# Fitting a nanobody to chloramphenicol acetyltransferase

How can a binder cover a hydrophobic patch while also accommodating the charged groups around it? This site on chloramphenicol acetyltransferase presents phenylalanines on its strands, with an arginine among them and several acidic residues in the neighbouring loops. Burying nonpolar surface is generally favourable, but taking water away from a charge has a cost that a partner must repay.

Target sequence: MKKIEFGSVHRKKHFDFFNGMNHPHFNITANIEITAFVKYVKASELPLTFSLVYLLSKTANDIPEFRWRIRNGSIIEHESVHPSFTVPTDEADVFSFCTVDHAEKASDFIKRAQKVKEDMKKNPSMEDEPGRDDFLFMSAIPWISFTGIQHAMSYHPHDSVPRISWGRFFGQSGATLMPLSVQAHHALVDGWHMGQFFQTFEEMAKNPSAYLQ

Starting nanobody sequence: QVQLVESGGGLVQAGGSLRLSCAASRYISWMVVLAWFRRAPGKEREFVAAIIAIDGFTYYADSVKGRFTISRDHAKNTVSLQMNSLRPEDTAVYYCAIMAGMMISPEERFYGYWGQGTRVTVSA

Predicted complex (target, then binder):
Amino acid sequence: MKKIEFGSVHRKKHFDFFNGMNHPHFNITANIEITAFVKYVKASELPLTFSLVYLLSKTANDIPEFRWRIRNGSIIEHESVHPSFTVPTDEADVFSFCTVDHAEKASDFIKRAQKVKEDMKKNPSMEDEPGRDDFLFMSAIPWISFTGIQHAMSYHPHDSVPRISWGRFFGQSGATLMPLSVQAHHALVDGWHMGQFFQTFEEMAKNPSAYLQ
Amino acid sequence: QVQLVESGGGLVQAGGSLRLSCAASRYISWMVVLAWFRRAPGKEREFVAAIIAIDGFTYYADSVKGRFTISRDHAKNTVSLQMNSLRPEDTAVYYCAIMAGMMISPEERFYGYWGQGTRVTVSA
Repeated sequence: MKKIEFGSVHRKKHFDFFNGMNHPHFNITANIEITAFVKYVKASELPLTFSLVYLLSKTANDIPEFRWRIRNGSIIEHESVHPSFTVPTDEADVFSFCTVDHAEKASDFIKRAQKVKEDMKKNPSMEDEPGRDDFLFMSAIPWISFTGIQHAMSYHPHDSVPRISWGRFFGQSGATLMPLSVQAHHALVDGWHMGQFFQTFEEMAKNPSAYLQ
Repeated sequence: QVQLVESGGGLVQAGGSLRLSCAASRYISWMVVLAWFRRAPGKEREFVAAIIAIDGFTYYADSVKGRFTISRDHAKNTVSLQMNSLRPEDTAVYYCAIMAGMMISPEERFYGYWGQGTRVTVSA
């Protein structure tokens, strides 16, 4: 992890402005076409949730500002950030949870996730390390094809961990769409970084064989 | 397995107070909603209150709003329900429950982990 120093007066002013707001978080929600992703995952017999979480994690890890966190009024950048996410169970309407280290290869990530899920069934535990903030919090909302969502977030203590949520898949004009929500601290992430997130994720979802190896 | 153990139930006169506590046997994820439900004699179990672990956001059933306060002590892996201005209709077995996720649901079917319950009796 490294401390970020502002390279310009403009970047520092942007940080100070949003970090001083009562509600510094913002959200973009959009429908993403995932037709190719779903077809590939089914044909390859890959786990849907772990594959989706991997692509979202890779998207965030490829954008430095999604690895940024606010600590003691400063910006730090993690080398990697790790998804902490909900996972369906065999019991209808019930989810479990996993925290899985990000990996460069999808196959490595999926193997880790499968092991974590099995371990959580037998002996669920998650250590709460003081000051740890290298997460991405991810949740499925499978009952709603939402058009908008906003998560409650704490300003005190300063919460700079991004929230990523997806809704119930739905069909439109022969395509499969997924509602996708990303919520982030505006002192770290701006509209350009959000645009890169949605565009990069959409590219991976349209070309799943290139990214799910 | 996460085990949930409620305590603090008992007999109290109307207008009185009780504090319920729920202890988890192991550390639990930030990715959970902690909730209290209750079952009155002859009725279905109903939602009382919930708190999102990651940010402390709370939500209350209308019947208890302003009288009950849910709180969490992350370091002790406990969630508490402070019950003030108790009424005879608050008489029930109270259950602690955990649901995975970042959004509160009042529907019991989404909660995968449950305690055994603690009885609260409010005399007129």

Residues are numbered sequentially along each chain, not by an antibody scheme. All structures and outcomes here are computed predictions, and none has been confirmed by experiment.

In the starting design, CDR1 lies against target F97 and F137, CDR2 reaches the target loop from A152 to S154, and CDR3 spans the strands and meets target D93 and W143. Each mutant is made from the best design so far and compared with it.

## 1. R to Y at position 109

Binder R109, in CDR3, rests against target D93 and forms a salt bridge with it. With Y in its place, the nanobody is less likely to bind, by the model, and R109 stays.

The mutant has no reliable predicted placement. A plausible reason is that neutral tyrosine cannot replace the charge pairing with the aspartate.

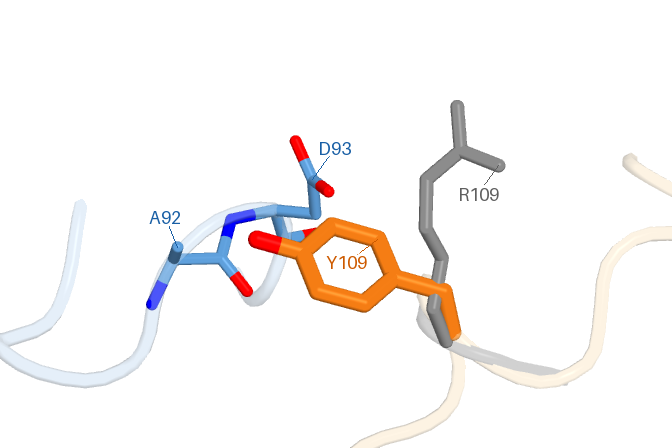
R to Y at binder position 109, laid onto the earlier pose, with the old side chain in gray, the new one in orange and target A92 and D93 in blue. Dashes in these pictures mark polar contacts in a single prediction; the discussion ignores those that don't recur across predictions.

## 2. Y to N at position 113

Binder Y113, in CDR3, only grazes target S96. Changing it to N makes binding less likely in the model, so the starting design stands.

The new pose is uncertain, and so faint an original contact does not explain the loss. The ring may help support the shape of CDR3.

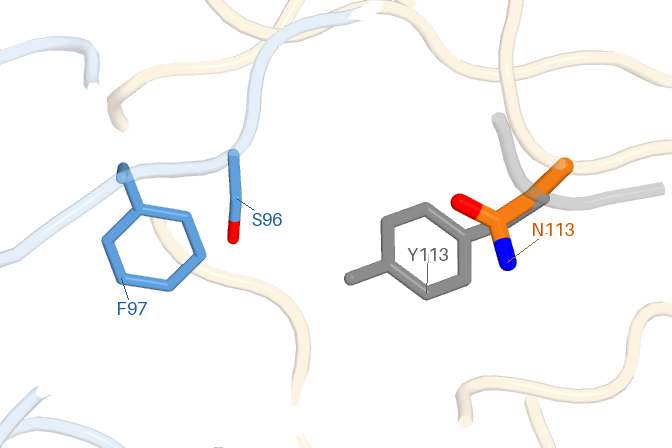
Y to N at binder position 113, with target S96 and F97.

## 3. I to L at position 28

In CDR1, binder I28 makes marginal contact with target M126 and is changed to its isomer, L. The model rates this mutant more likely to bind, and it becomes the best design so far.

L28 has no consistent target partner here, and binder M103 loses its contact with target I149, so the contacts do not account for the gain. Moving the side-chain branch away from the backbone may let the loop settle more easily.

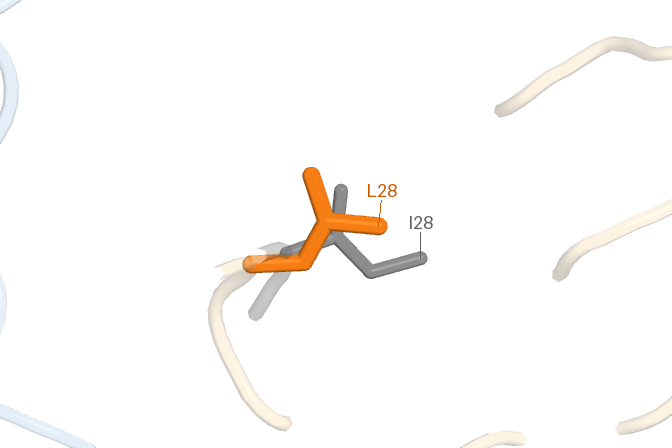
I to L at binder position 28, with no target residue near enough to be drawn.

## 4. F to G at position 110

Binder F110, in CDR3, lies against target D93 and W143. A change to G removes the whole side chain. By the model, the result is far less likely to bind, and F110 is retained.

No dependable pose emerges. Glycine probably gives up the nonpolar surface buried against the tryptophan, and it may also loosen the loop.

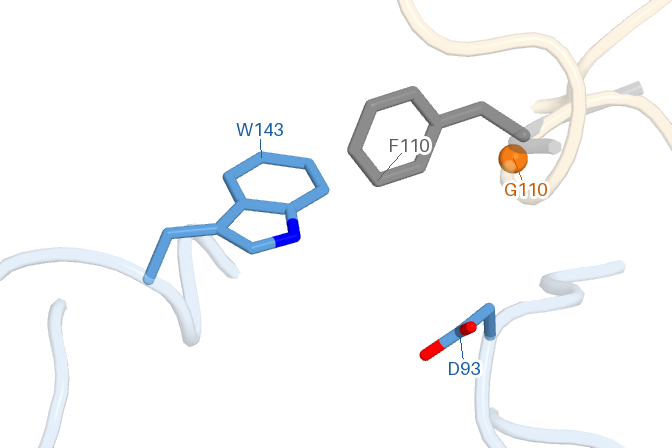
F to G at binder position 110, with target D93 and W143.

## 5. D to S at position 55

In the best design so far, binder D55 in CDR2 touches target M153 and S154. It hydrogen bonds to the M153 backbone and, through its own backbone, to S154. It also forms a salt bridge with target R163 while sitting near the like charge of target D159. With S here, binding is more likely, by the model, and the change is carried forward.

S55 keeps only the M153 contact, while binder I54 gains one with target R163. A small neutral residue may be preferable because it avoids both repulsion from D159 and the cost of partly burying a charge, which together could outweigh a salt bridge.

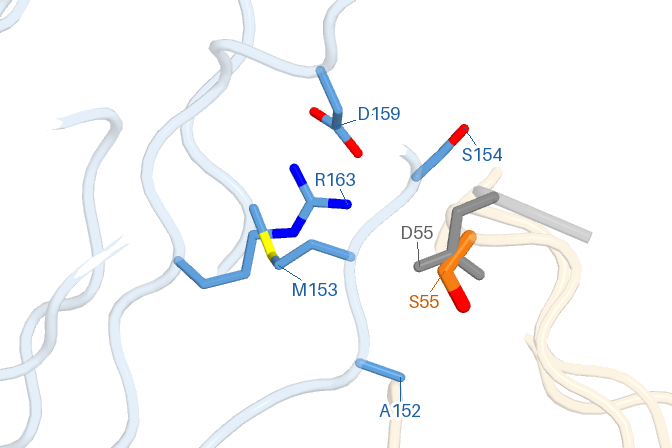
D to S at binder position 55, with target A152, M153, S154, D159 and R163.

## 6. S to Y at position 55

Binder S55, which touches target M153, is changed to Y, keeping a hydroxyl but adding a ring. The model finds this mutant far less likely to bind, so S55 remains.

It cannot be placed on the target with confidence. The space beside the target loop is probably too tight for tyrosine.

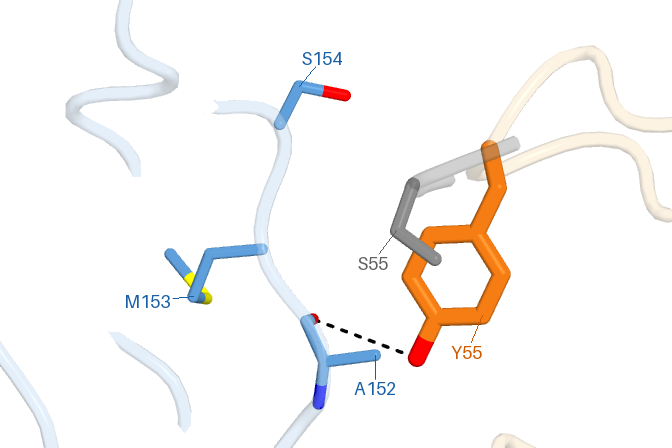
S to Y at binder position 55, with target A152, M153 and S154.

## 7. S to E at position 29

Binder S29, in CDR1, hydrogen bonds to target S84 and sits against target F97. Changing it to E leaves the nanobody far less likely to bind in the model, and the change is dropped.

Without a trustworthy pose, the cause can only be inferred. Glutamate would bring a longer, charged side chain up against an aromatic ring, with acidic target E127 nearby.

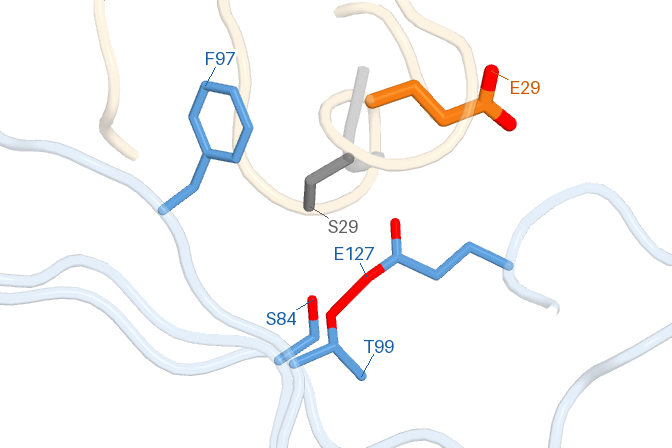
S to E at binder position 29, laid onto the earlier pose, with target S84, F97, T99 and E127.

## 8. I to A at position 54 and F to Y at position 57

Two CDR2 residues change together: binder I54, which contacts target F137 and R163, becomes A, and binder F57, which contacts target A152, becomes Y. This mutant is more likely to bind, by the model, and both changes are kept.

A54 still touches F137, and Y57 still touches A152. Elsewhere, binder R26 gains contact with target P124, and binder M102 loses contact with target M138. Alanine may ease crowding near R163, or the tyrosine hydroxyl may suit an exposed edge, but this mutant cannot separate the two.

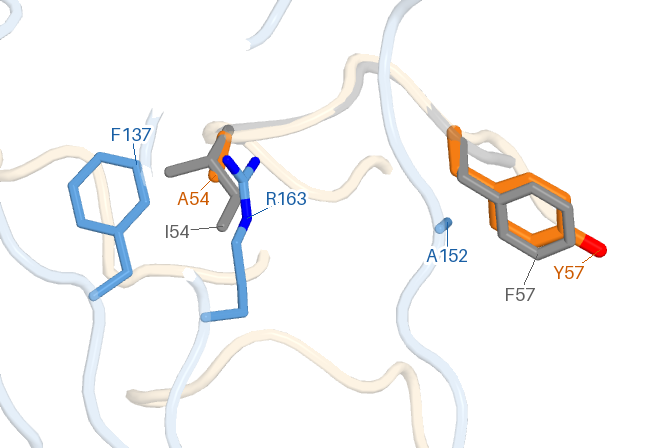
I to A at binder position 54 and F to Y at position 57, with target F137, A152 and R163.

## 9. R to L at position 26

Binder R26, in CDR1, lies along target M120, P124 and S125. With L instead, the model judges binding about as likely as before, and R26 stays.

L26 keeps the P124 and S125 contacts but not M120. This suggests that the arginine contributes mainly through its nonpolar stem, which leucine can imitate.

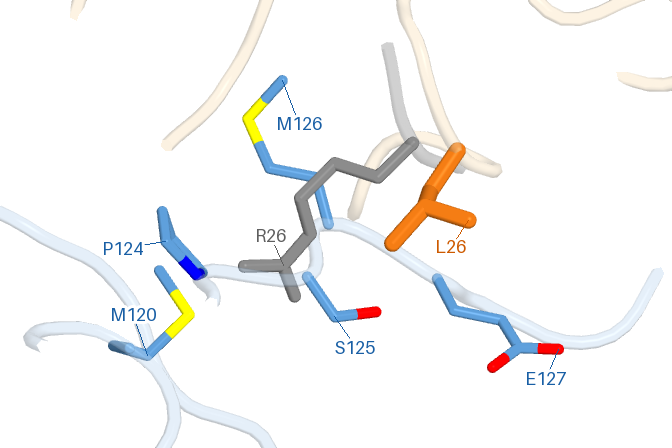
R to L at binder position 26, with target M120, P124, S125, M126 and E127.

## 10. R to G at position 109

Binder R109, still paired with target D93, is now changed to G. Binding becomes less likely, by the model, and the arginine is kept.

G109 only brushes target A92, D93 and V94, and binder Y27 loses its contact with target M126. Since both bulky tyrosine and tiny glycine fall short, the missing positive charge is a likelier cause than size.

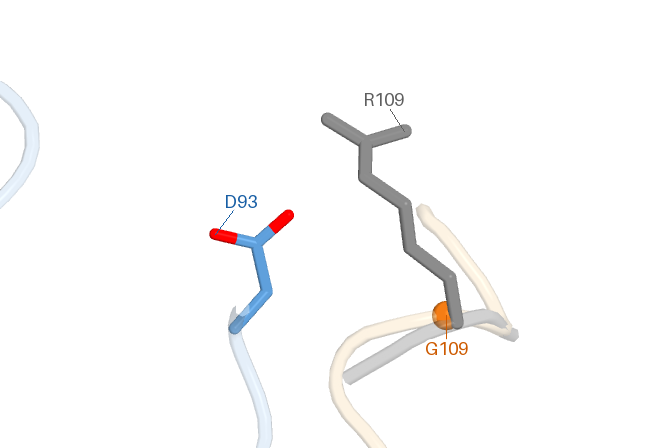
R to G at binder position 109, with target D93.

## 11. S to R at position 55 and R to S at position 109

Binder S55, here touching target A152 and M153, becomes R, while binder R109, the partner of target D93, becomes S. In the model this double mutant is far less likely to bind, and neither change is adopted.

Its position on the target is unresolved. Arginine may crowd position 55, and serine cannot form the salt bridge at 109, but the loss cannot be assigned to either alone.

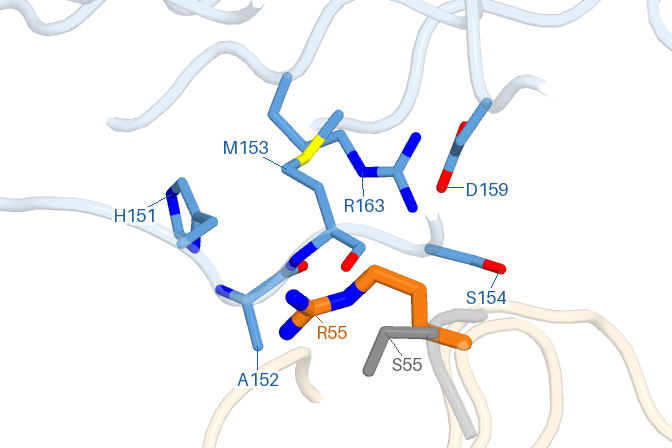
S to R at binder position 55, laid onto the earlier pose, with target H151, A152, M153, S154, D159 and R163.

## 12. R to K at position 109

Changing binder R109 to K offers target D93, its salt-bridge partner, a different cation. The mutant is about equally likely to bind, by the model, so the best design so far is unchanged.

K109 preserves both the contact and the salt bridge, and binder Y113 gains contact with target F97. A positive charge on a long side chain appears to be sufficient here.

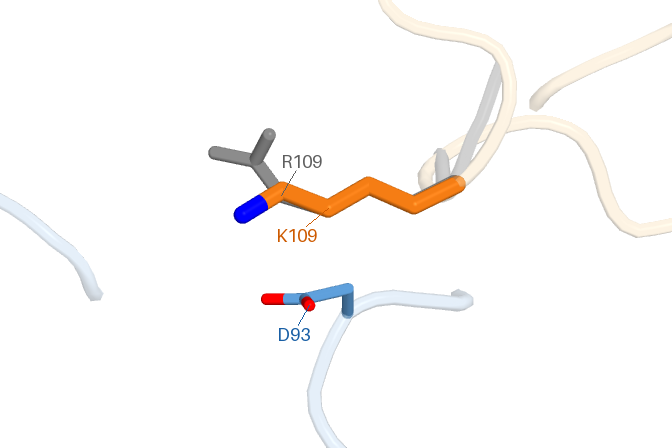
R to K at binder position 109, with target D93.

## 13. S to G at position 29

Binder S29, which at this stage touches only target F97, is changed to G. The model makes this mutant more likely to bind, and G29 is carried forward.

G29 has no persistent target contact, so direct interactions do not explain the gain. Glycine may allow CDR1 a closer approach or a more comfortable backbone shape. A shortage of room would also fit the result with glutamate.

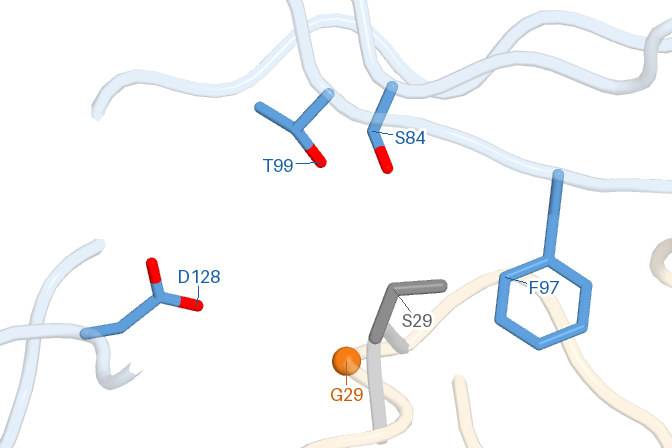
S to G at binder position 29, with target S84, F97, T99 and D128.

## 14. W to F at position 30 and R to L at position 109

Binder W30, in CDR1, rests on target F135 and F137 and becomes F. Binder R109, paired with target D93, becomes L. Together the changes make binding less likely, by the model, and both are set aside.

F30 reaches the same two rings, while L109 touches D93 without a salt bridge. Binder M31 gains contact with target F85, and binder Y27 loses a hydrogen bond to target D128. The lost charge fits the other results at 109, but the effect of the smaller ring is not isolated.

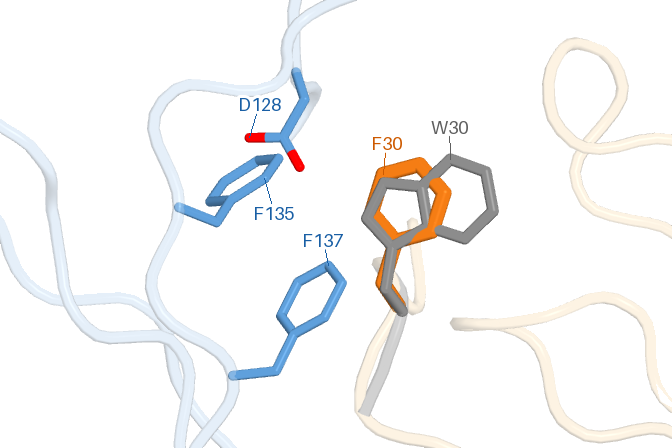
W to F at binder position 30, with target D128, F135 and F137.

## 15. S to D at position 55

Binder S55, in contact with target M153, is returned to the starting D. By the model, this mutant is far less likely to bind, and serine stays.

D55 touches target A152 and M153 and hydrogen bonds through its backbone to target S154, while binder M31 gains contact with target F85. Extra contacts therefore need not mean a better design. As in mutant 5, the likely liability is a negative charge near target D159.

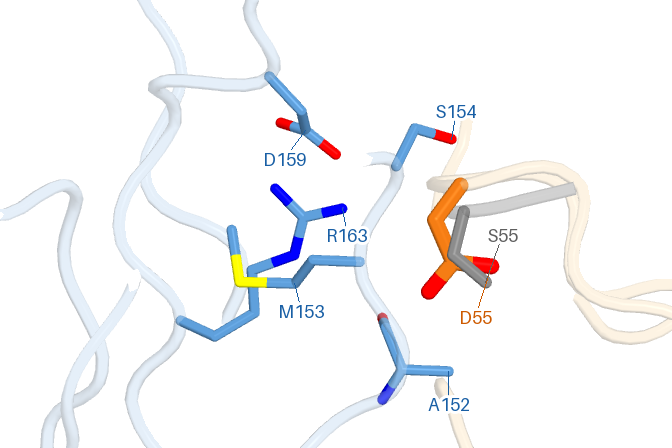
S to D at binder position 55, with target A152, M153, S154, D159 and R163.

## 16. A to I at position 54

Binder A54 touches target F137, and its backbone hydrogen bonds to target R163. Restoring I, with binder Y57 left in place, gives a mutant that the model finds less likely to bind. A54 is kept.

I54 presses against F137 and R163 but lacks that hydrogen bond, although the backbone of binder S55 gains one to target S154. This comparison isolates a benefit of alanine, perhaps because it leaves room for R163 to reach the backbone. The separate effect of Y57 remains unknown.

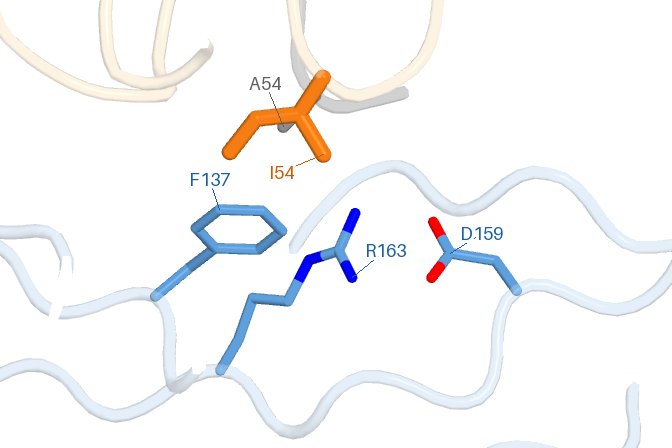
A to I at binder position 54, with target F137, D159 and R163.

## What this target wants from a binder

The best design overall is mutant 13, which differs from the start by L28, G29, A54, S55 and Y57. By the model, it is far more likely to bind than the starting design. Its interface is predicted with confidence, and in it binder L28 touches target F97.

Final nanobody sequence: QVQLVESGGGLVQAGGSLRLSCAASRYLGWMVVLAWFRRAPGKEREFVAAIIAASGYTYYADSVKGRFTISRDHAKNTVSLQMNSLRPEDTAVYYCAIMAGMMISPEERFYGYWGQGTRVTVSA

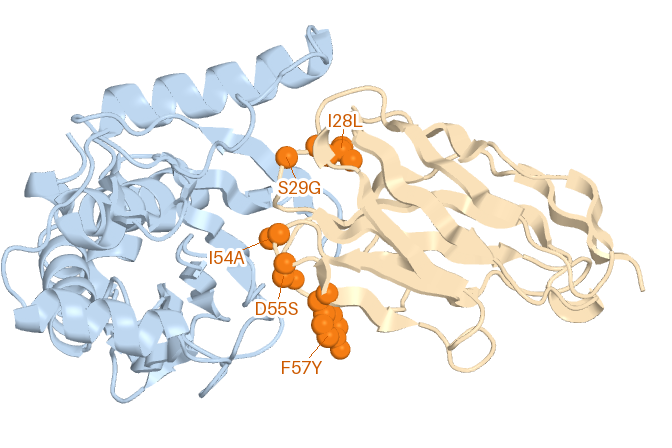
The whole final complex, with the target in pale blue, the binder in pale orange and the side chains that differ from the start as orange spheres.

The predictions favor a nonpolar centre. Binder W30, M31, A54 and M102 gather around target F137, while binder L28, V32 and A100 cover target F97, though several of these roles rest on modelled contacts alone. In CDR3, they favor a positive R or K at 109 facing target D93, the ring of F110 against target W143, and Y over N at 113. Binder position 26 accepts either R or L.

Elsewhere, the predictions favor small side chains on the binder: G at 29, A at 54 and neutral S at 55. They argue against acidic residues at 29 or 55, added bulk at 54 or 55, and removing either the charge at 109 or the ring at 110.